# Tuning a helical minibinder against a Pseudomonas HEAT repeat protein

The target is a HEAT repeat domain-containing protein from Pseudomonas, possibly just one domain of it.

Target sequence: MTCKNATLPEILELSPRLEDADPGVRRLALIELADLELPEALPLLVAALRGDPDPGVRGEAARLLEAWEEDAVVDALCAALADPVPAVADSAAQSLGELKEPAVGRRLLPW

Starting design: SEAERRRLGIAPLDEAAFFLAVIKANRGDKDSEEYKLAVENFERLAKKVKEKGLLPENQAEFDKLVAEYKAQ

Modelled complex:
């Protein structure tokens, strides 16, 4: 007998908290989603980076996306470089720096 | 401000699109937990959007998602 992986239901059960009125609750929900380490949750992290009204939540989303190399993640971080709040743009730049120039790769890059 | 109002529409659109994708992927098993939870989340978002309203461009896009949902 094979246990069904319930990964998507865990994501969907956390999703209502992403719409909480309190940005602290939304930020914690993103951290919990990222801790699942499931690529299926990435669209929700990207959605927060692109569209959450609170810059603290957007900045957290940018930081949490650092671990992922998917094209949709890179595209969202690149768009966030134009975020009107400098701290968010800085978080996006830092995360992009980790993806494009990992510590090992930096010693090997021609530039 | 106008920039803040535009931003308020982006997360609901992206979340609704995510839930709709899950609904479509699981339409062959409507008793699944994934399908039921995605429907619940989509309908909760649609109710919030109906109550709050979005800027016209975001609302038009959200209405397209609702039409796709109803066609399921």
């Amino acid at each position: 007998m094979t246990c069904k992986n319930a990964t998507l239901p865990e994501i969907l059960e956390l999703s209502p908290r992403l719409e909480d009125a309190d940005p602290g609750v939304r930020r914690l929900a993103l951290i919990e989603l990222a801790d699942l380490e499931l690529p299926e949750a990435l669209p929700l992290l990207v959605a927060a980076l692109r569209g959450d009204p609170d810059p603290g939540v957007r900045g957290e989303a940018a930081r949490l996306l650092e671990a992922w190399e998917e094209d949709a993640v890179v595209d969202a971080l690149c768009a966030a470089l134009a975020d009107p709040v400098p701290a968010v743009a800085d978080s996006a730049a830092q995360s992009l720096g980790e993806l494009k120039e990992p510590a090992v790769g930096r010693r090997l890059l021609p530039w | 401000s106008e920039a803040e109002r535009r931003r308020l529409g982006i997360a609901p659109l992206d979340e609704a699109a995510f839930f709709l994708a899950v609904i479509k992927a699981n339409r062959g098993d409507k008793d699944s937990e994934e399908y039921k939870l995605a429907v619940e989340n989509f309908e909760r978002l649609a109710k919030k959007v109906k109550e709050k309203g979005l800027l016209p461009e975001n609302q038009a896009e959200f209405d397209k998602l609702v039409a796709e949902y109803k066609a399921q």

The 72-residue binder meets the target with its first two helices. Helix 1 lays F18 and F19 against a largely nonpolar patch around target I11, L12, P43 and L44, while R7 and D14 pair with target D83 and R50. Helix 2 runs past target P9, L12 and P16 toward target E19.

All structures and effects on binding described here come from computation, not experiment. Each mutant is compared with the parent sequence, the best design up to that point.

## 1. F18Q

F18Q is predicted to be strongly deleterious. The phenylalanine in helix 1 rests against target I11, P43 and L44, and with glutamine the binder cannot be placed reliably. A polar amide is probably a poor substitute for a ring on this greasy surface.

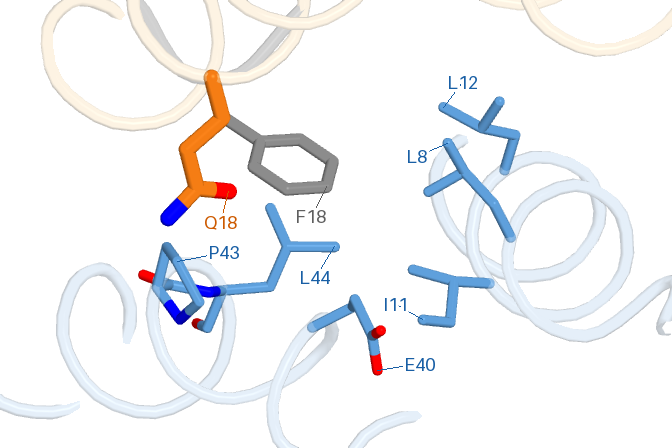
F18Q overlaid on the parent pose near target I11, P43 and L44, with the old side chain gray, the new one orange and target residues blue. In every panel, a dashed line is a polar contact in that particular model; the discussion ignores those that don't recur across predictions.

## 2. R7K+A11V+E15D+F19R

The prediction for R7K+A11V+E15D+F19R is strongly deleterious, and the pose becomes uncertain. These helix 1 changes alter R7's pairing with target D83, add bulk against target G51, keep an acid near target E19 and put a charge beside target L12. Their effects cannot be separated.

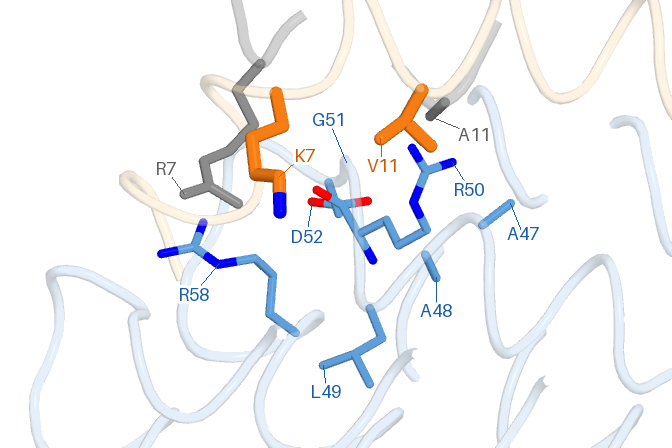
R7K and A11V overlaid on the parent pose near target R50, G51 and R58.

## 3. E34R

E34R, in helix 2, is predicted to be strongly deleterious. Arginine touches target L8 and P9 just as glutamate does, so the contacts do not explain the drop, though the reversed charge may matter.

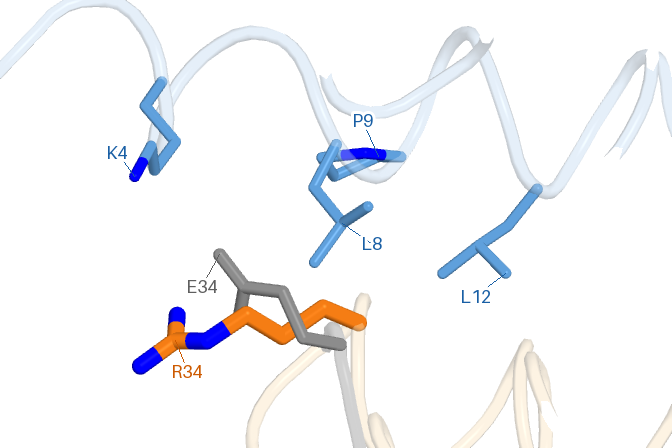
E34R beside target K4, L8, P9 and L12.

## 4. D14Q+F19S+N41W+R44H

D14Q+F19S+N41W+R44H is predicted to be highly deleterious, with no dependable binding arrangement. It removes the side chains that form salt bridges to target R50 and E19, the ring against target L12, and the asparagine that hydrogen-bonds to that leucine's backbone. Any could be responsible.

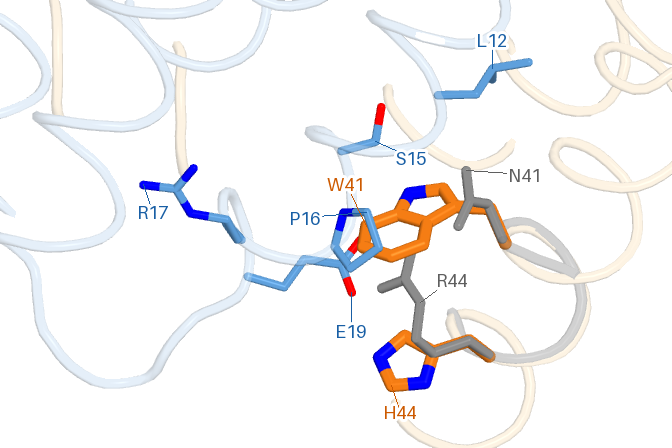
N41W and R44H overlaid on the parent pose near target L12, P16 and E19.

## 5. R44E

On its own, R44E has a strongly deleterious predicted effect. The helix 2 arginine lies against target P16 and pairs with target E19. Glutamate would turn that attraction into repulsion, a likely reason the mutant finds no convincing pose.

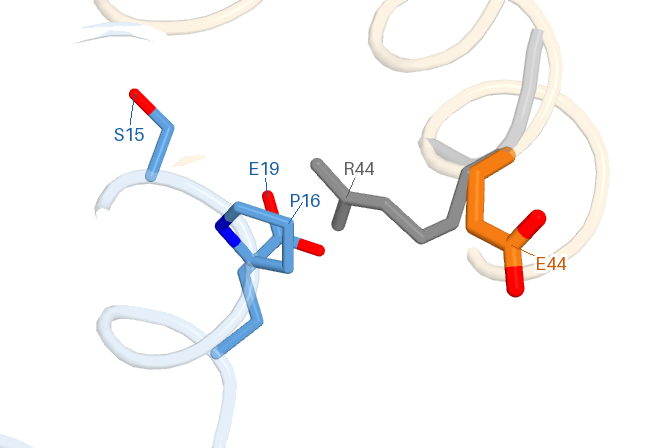
R44E overlaid on the parent pose near target S15, P16 and E19.

## 6. I10L+E15D+F19H+R44I

Together, I10L+E15D+F19H+R44I are predicted to be strongly deleterious, leaving the placement unresolved. The first two changes are conservative, near target R50 and E19 respectively. The others make position 19 more polar and remove R44's positive charge, but none is isolated here.

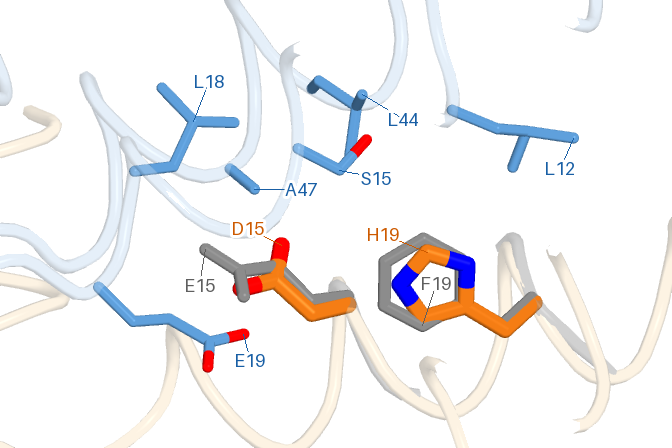
E15D and F19H overlaid on the parent pose near target L12, S15 and E19.

## 7. F19T

F19T is predicted to be strongly deleterious. F19 covers target L12 and S15, and without it no clear pose emerges. Threonine is probably too small and polar to cover that surface. Losing this ring could also account for mutants 2, 4 and 6.

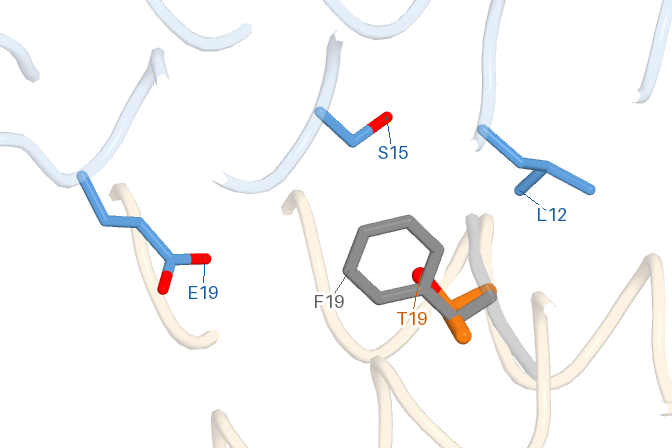
F19T overlaid on the parent pose near target L12, S15 and E19.

## 8. D14E+F19R+A38N+L45K

A strongly deleterious effect is predicted for D14E+F19R+A38N+L45K, with no trustworthy pose. The acid facing target R50 lengthens, polar groups replace F19 and A38 near target L12, and lysine replaces the leucine touching target E19. Because F19 is lost again, little can be concluded about the rest.

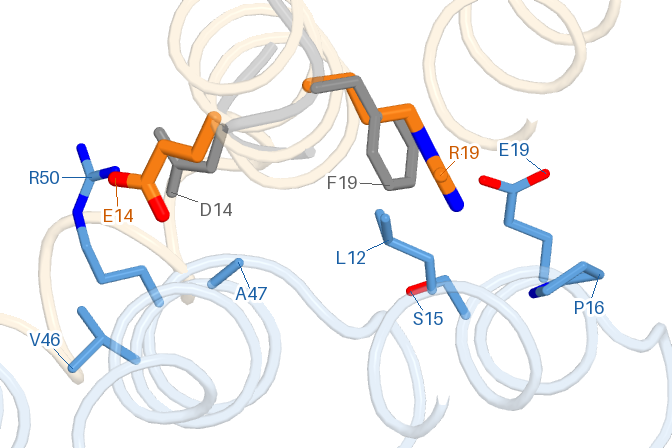
F19R and D14E overlaid on the parent pose near target L12, S15, A47 and R50.

## 9. E15R

E15R is predicted to be beneficial. The helix 1 glutamate sits near the like charge of target E19, whereas arginine reaches target L44. Relief of repulsion, along with this new contact, plausibly outweighs binder L45 losing touch with target E19. This mutant becomes the parent sequence.

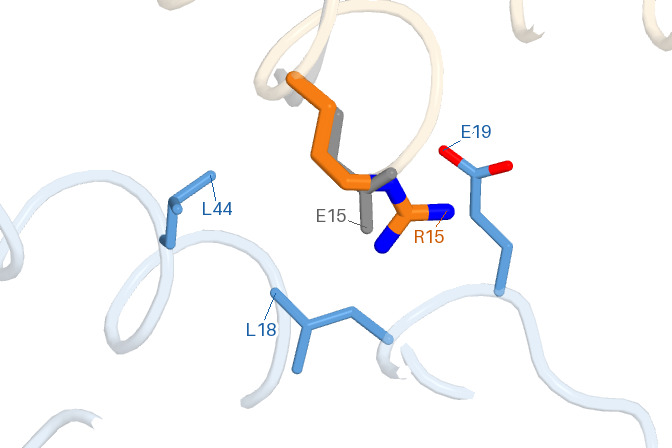
E15R among target L18, E19 and L44.

## 10. D29N

D29N is predicted to be neutral. Neither side chain at this loop position makes lasting contact with the target, so its charge appears to matter little. The parent sequence keeps D29.

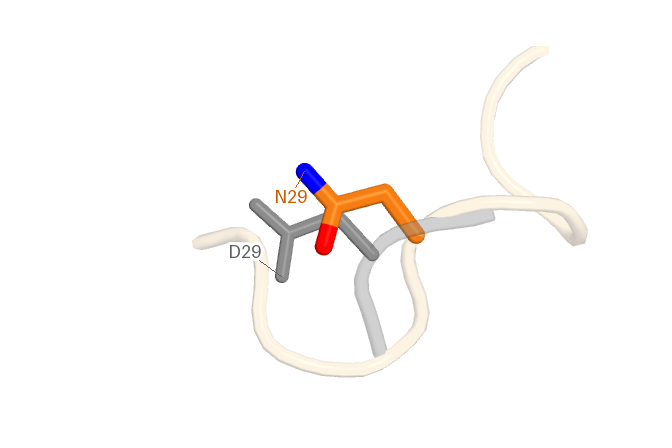
D29N, with no target residue close enough to show.

## 11. F18L+E33Q+R44Q+K48F

For F18L+E33Q+R44Q+K48F, the predicted effect is strongly deleterious and the docking unreliable. E33Q removes a like charge near target E13, but the mutant also shrinks the side chain against target I11, P43 and L44 and removes both R44 and K48 as salt-bridge partners of target E19. No single change can be blamed.

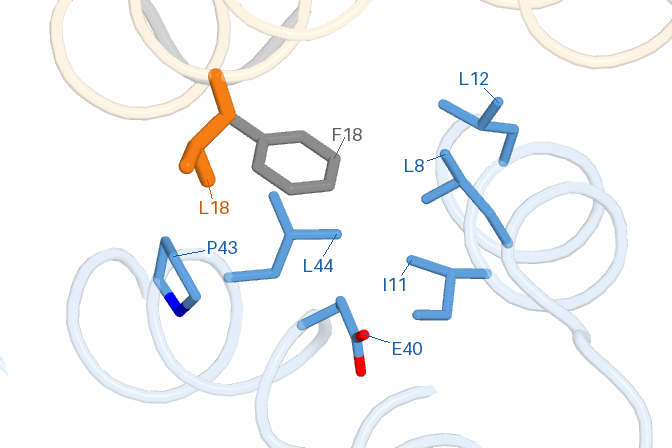
F18L overlaid on the parent pose near target I11, P43 and L44.

## 12. R7N+D14W+F18E+E34L

R7N+D14W+F18E+E34L is predicted to be severely deleterious, without a credible pose. It replaces R7 and D14, both partners of target R50, and alters the contact with target L8 and P9. It also puts an acid in F18's nonpolar site, which mutant 1 suggests could be enough alone.

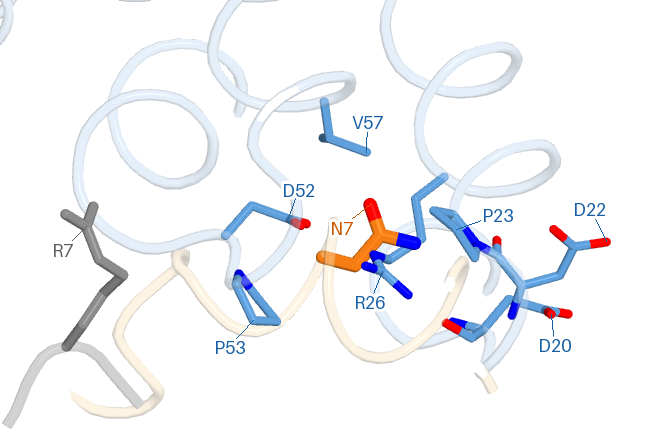
R7N overlaid on the parent pose, with target D20, D22, R26, D52 and P53 among the residues shown.

## 13. P12K

P12K comes out neutral in the prediction. The helix 1 proline has no steady target contact, while lysine forms a salt bridge with target E19. However, binder R44 and K48 lose theirs, and E4 replaces binder L8 against target P53. The interface seems to exchange partners without net gain, and the change is set aside.

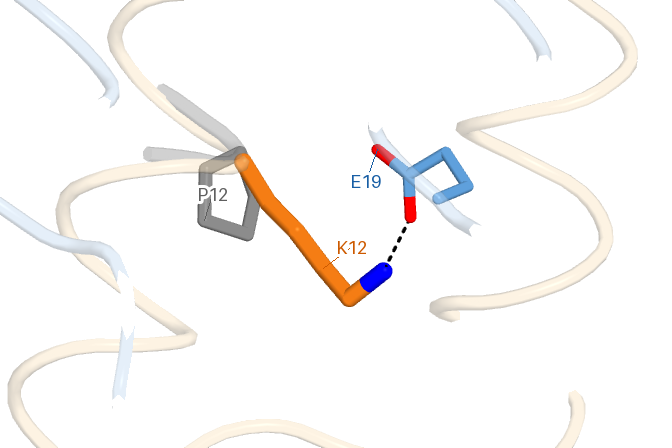
P12K beside target E19.

## 14. L8P+P12K+R15Q+K48L

L8P+P12K+R15Q+K48L is predicted to be beneficial. Binder P8 gives up the leucine's contact with target P53 and only grazes target G51. The other changes converge on target E19: K12 forms a salt bridge, Q15 trades target L44 for a hydrogen bond to the acid, and L48 lies alongside it in place of the lysine's salt bridge. Binder L45 touches it again, while R44 no longer pairs with it.

One positive partner with neutral neighbours may suit this acid better than several crowded charges. Since P12K alone is neutral, the gain needs at least one other change, though which is unknown. All four enter the parent sequence.

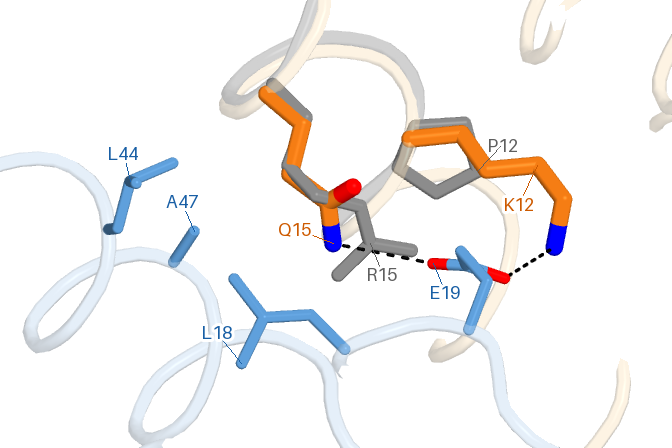
R15Q and P12K near target L18, E19, L44 and A47.

## 15. F18Q

In the new parent sequence, F18Q is again predicted to be strongly deleterious, with no well-defined pose. The rebuilt contacts around target E19 apparently cannot compensate for losing the ring against target I11, P43 and L44.

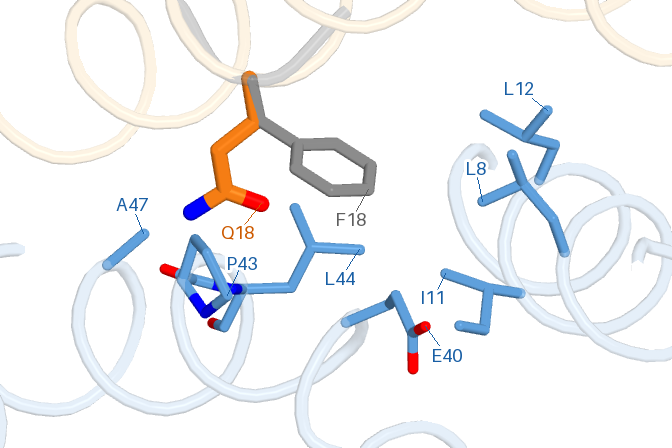
F18Q overlaid on the parent pose near target I11, P43, L44 and A47.

## 16. N41V

The predicted effect of N41V is strongly deleterious. This helix 2 asparagine hydrogen-bonds to the backbone of target L12 and touches target P16. Valine's side chain cannot form that bond and is less suited to a helix, and either may explain why the binder loses its defined position.

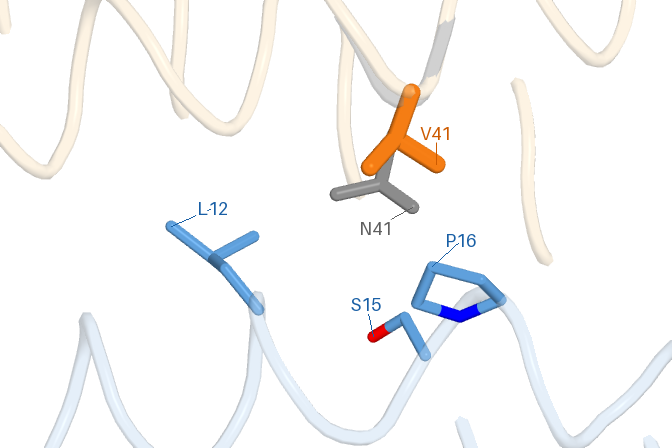
N41V overlaid on the parent pose near target L12, S15 and P16.

## 17. N58Q

N58Q is predicted to be beneficial. Neither residue at this helix 3 position steadily contacts the target, and binder L45 drops its contact with target E19, so the interface offers no clear explanation. Glutamine's greater helix preference might steady the binder's fold. The change joins the parent sequence.

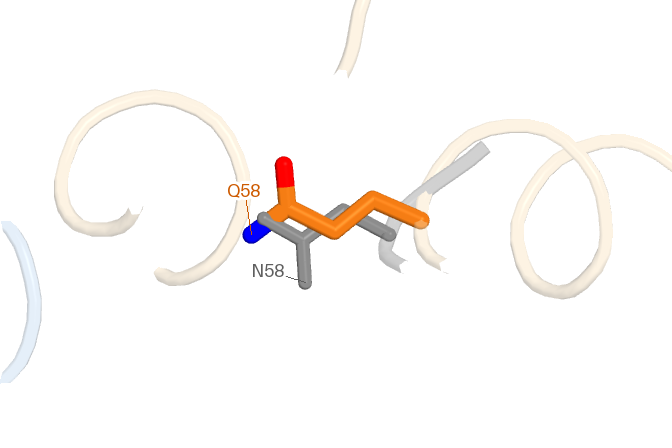
N58Q, with no target residue within drawing range.

## 18. K12N

K12N is predicted to be deleterious. Lysine forms a salt bridge with target E19, whereas the shorter, uncharged asparagine makes no lasting contact. Binder Q15 also loses its hydrogen bond to target E19 and A38 leaves target L12, although L45 returns to the acid. In this background, K12 seems to help organize its neighbours, and it stays.

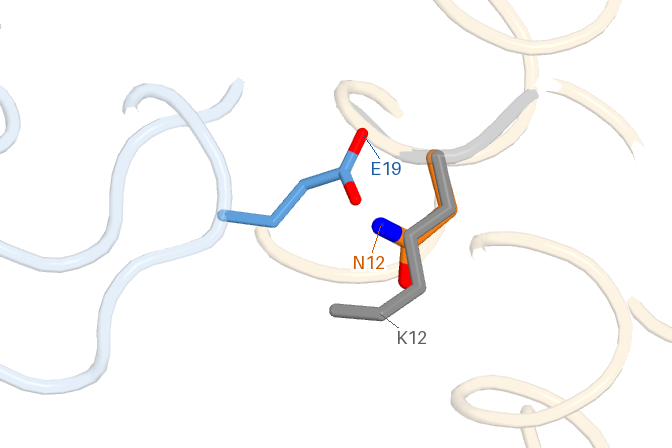
K12N beside target E19.

## What the target wants from a binder

The best design is mutant 17, which differs from the start by L8P+P12K+E15Q+K48L+N58Q. It is predicted to bind far better, with a confidently modelled interface.

Final design: SEAERRRPGIAKLDQAAFFLAVIKANRGDKDSEEYKLAVENFERLAKLVKEKGLLPEQQAEFDKLVAEYKAQ

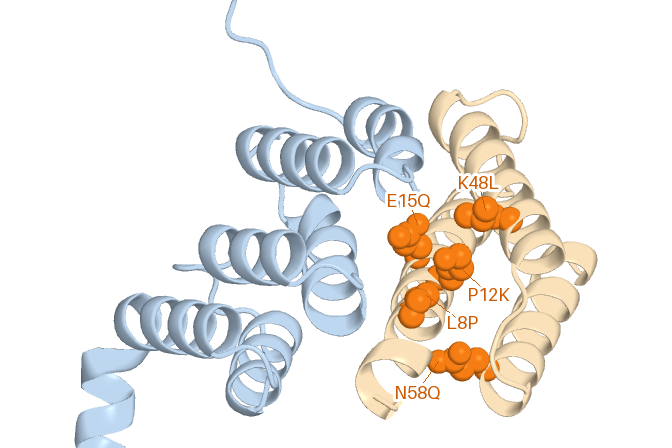
The final complex, with the target pale blue, the binder pale orange and side chains that differ from the start as orange spheres.

The predictions favor large nonpolar side chains at the core: binder F18 against target I11, P43 and L44, and F19 against target L12 and S15. They also favor N41, whose amide bonds to the backbone of target L12.

Around target E19, the preferred arrangement is a lysine at binder position 12, a hydrogen-bonding glutamine at 15 and a leucine at 48, with R44 resting on nearby target P16. The salt bridges from binder R7 to target D83 and from D14 to target R50 persist in the final design, though neither position is tested alone. Away from the interface, glutamine is favored over asparagine at 58, for uncertain reasons.

The predictions argue against polar replacements at binder positions 18 and 19, valine at 41, arginine at 34, and acids at 15 or 44, where they would face target E19.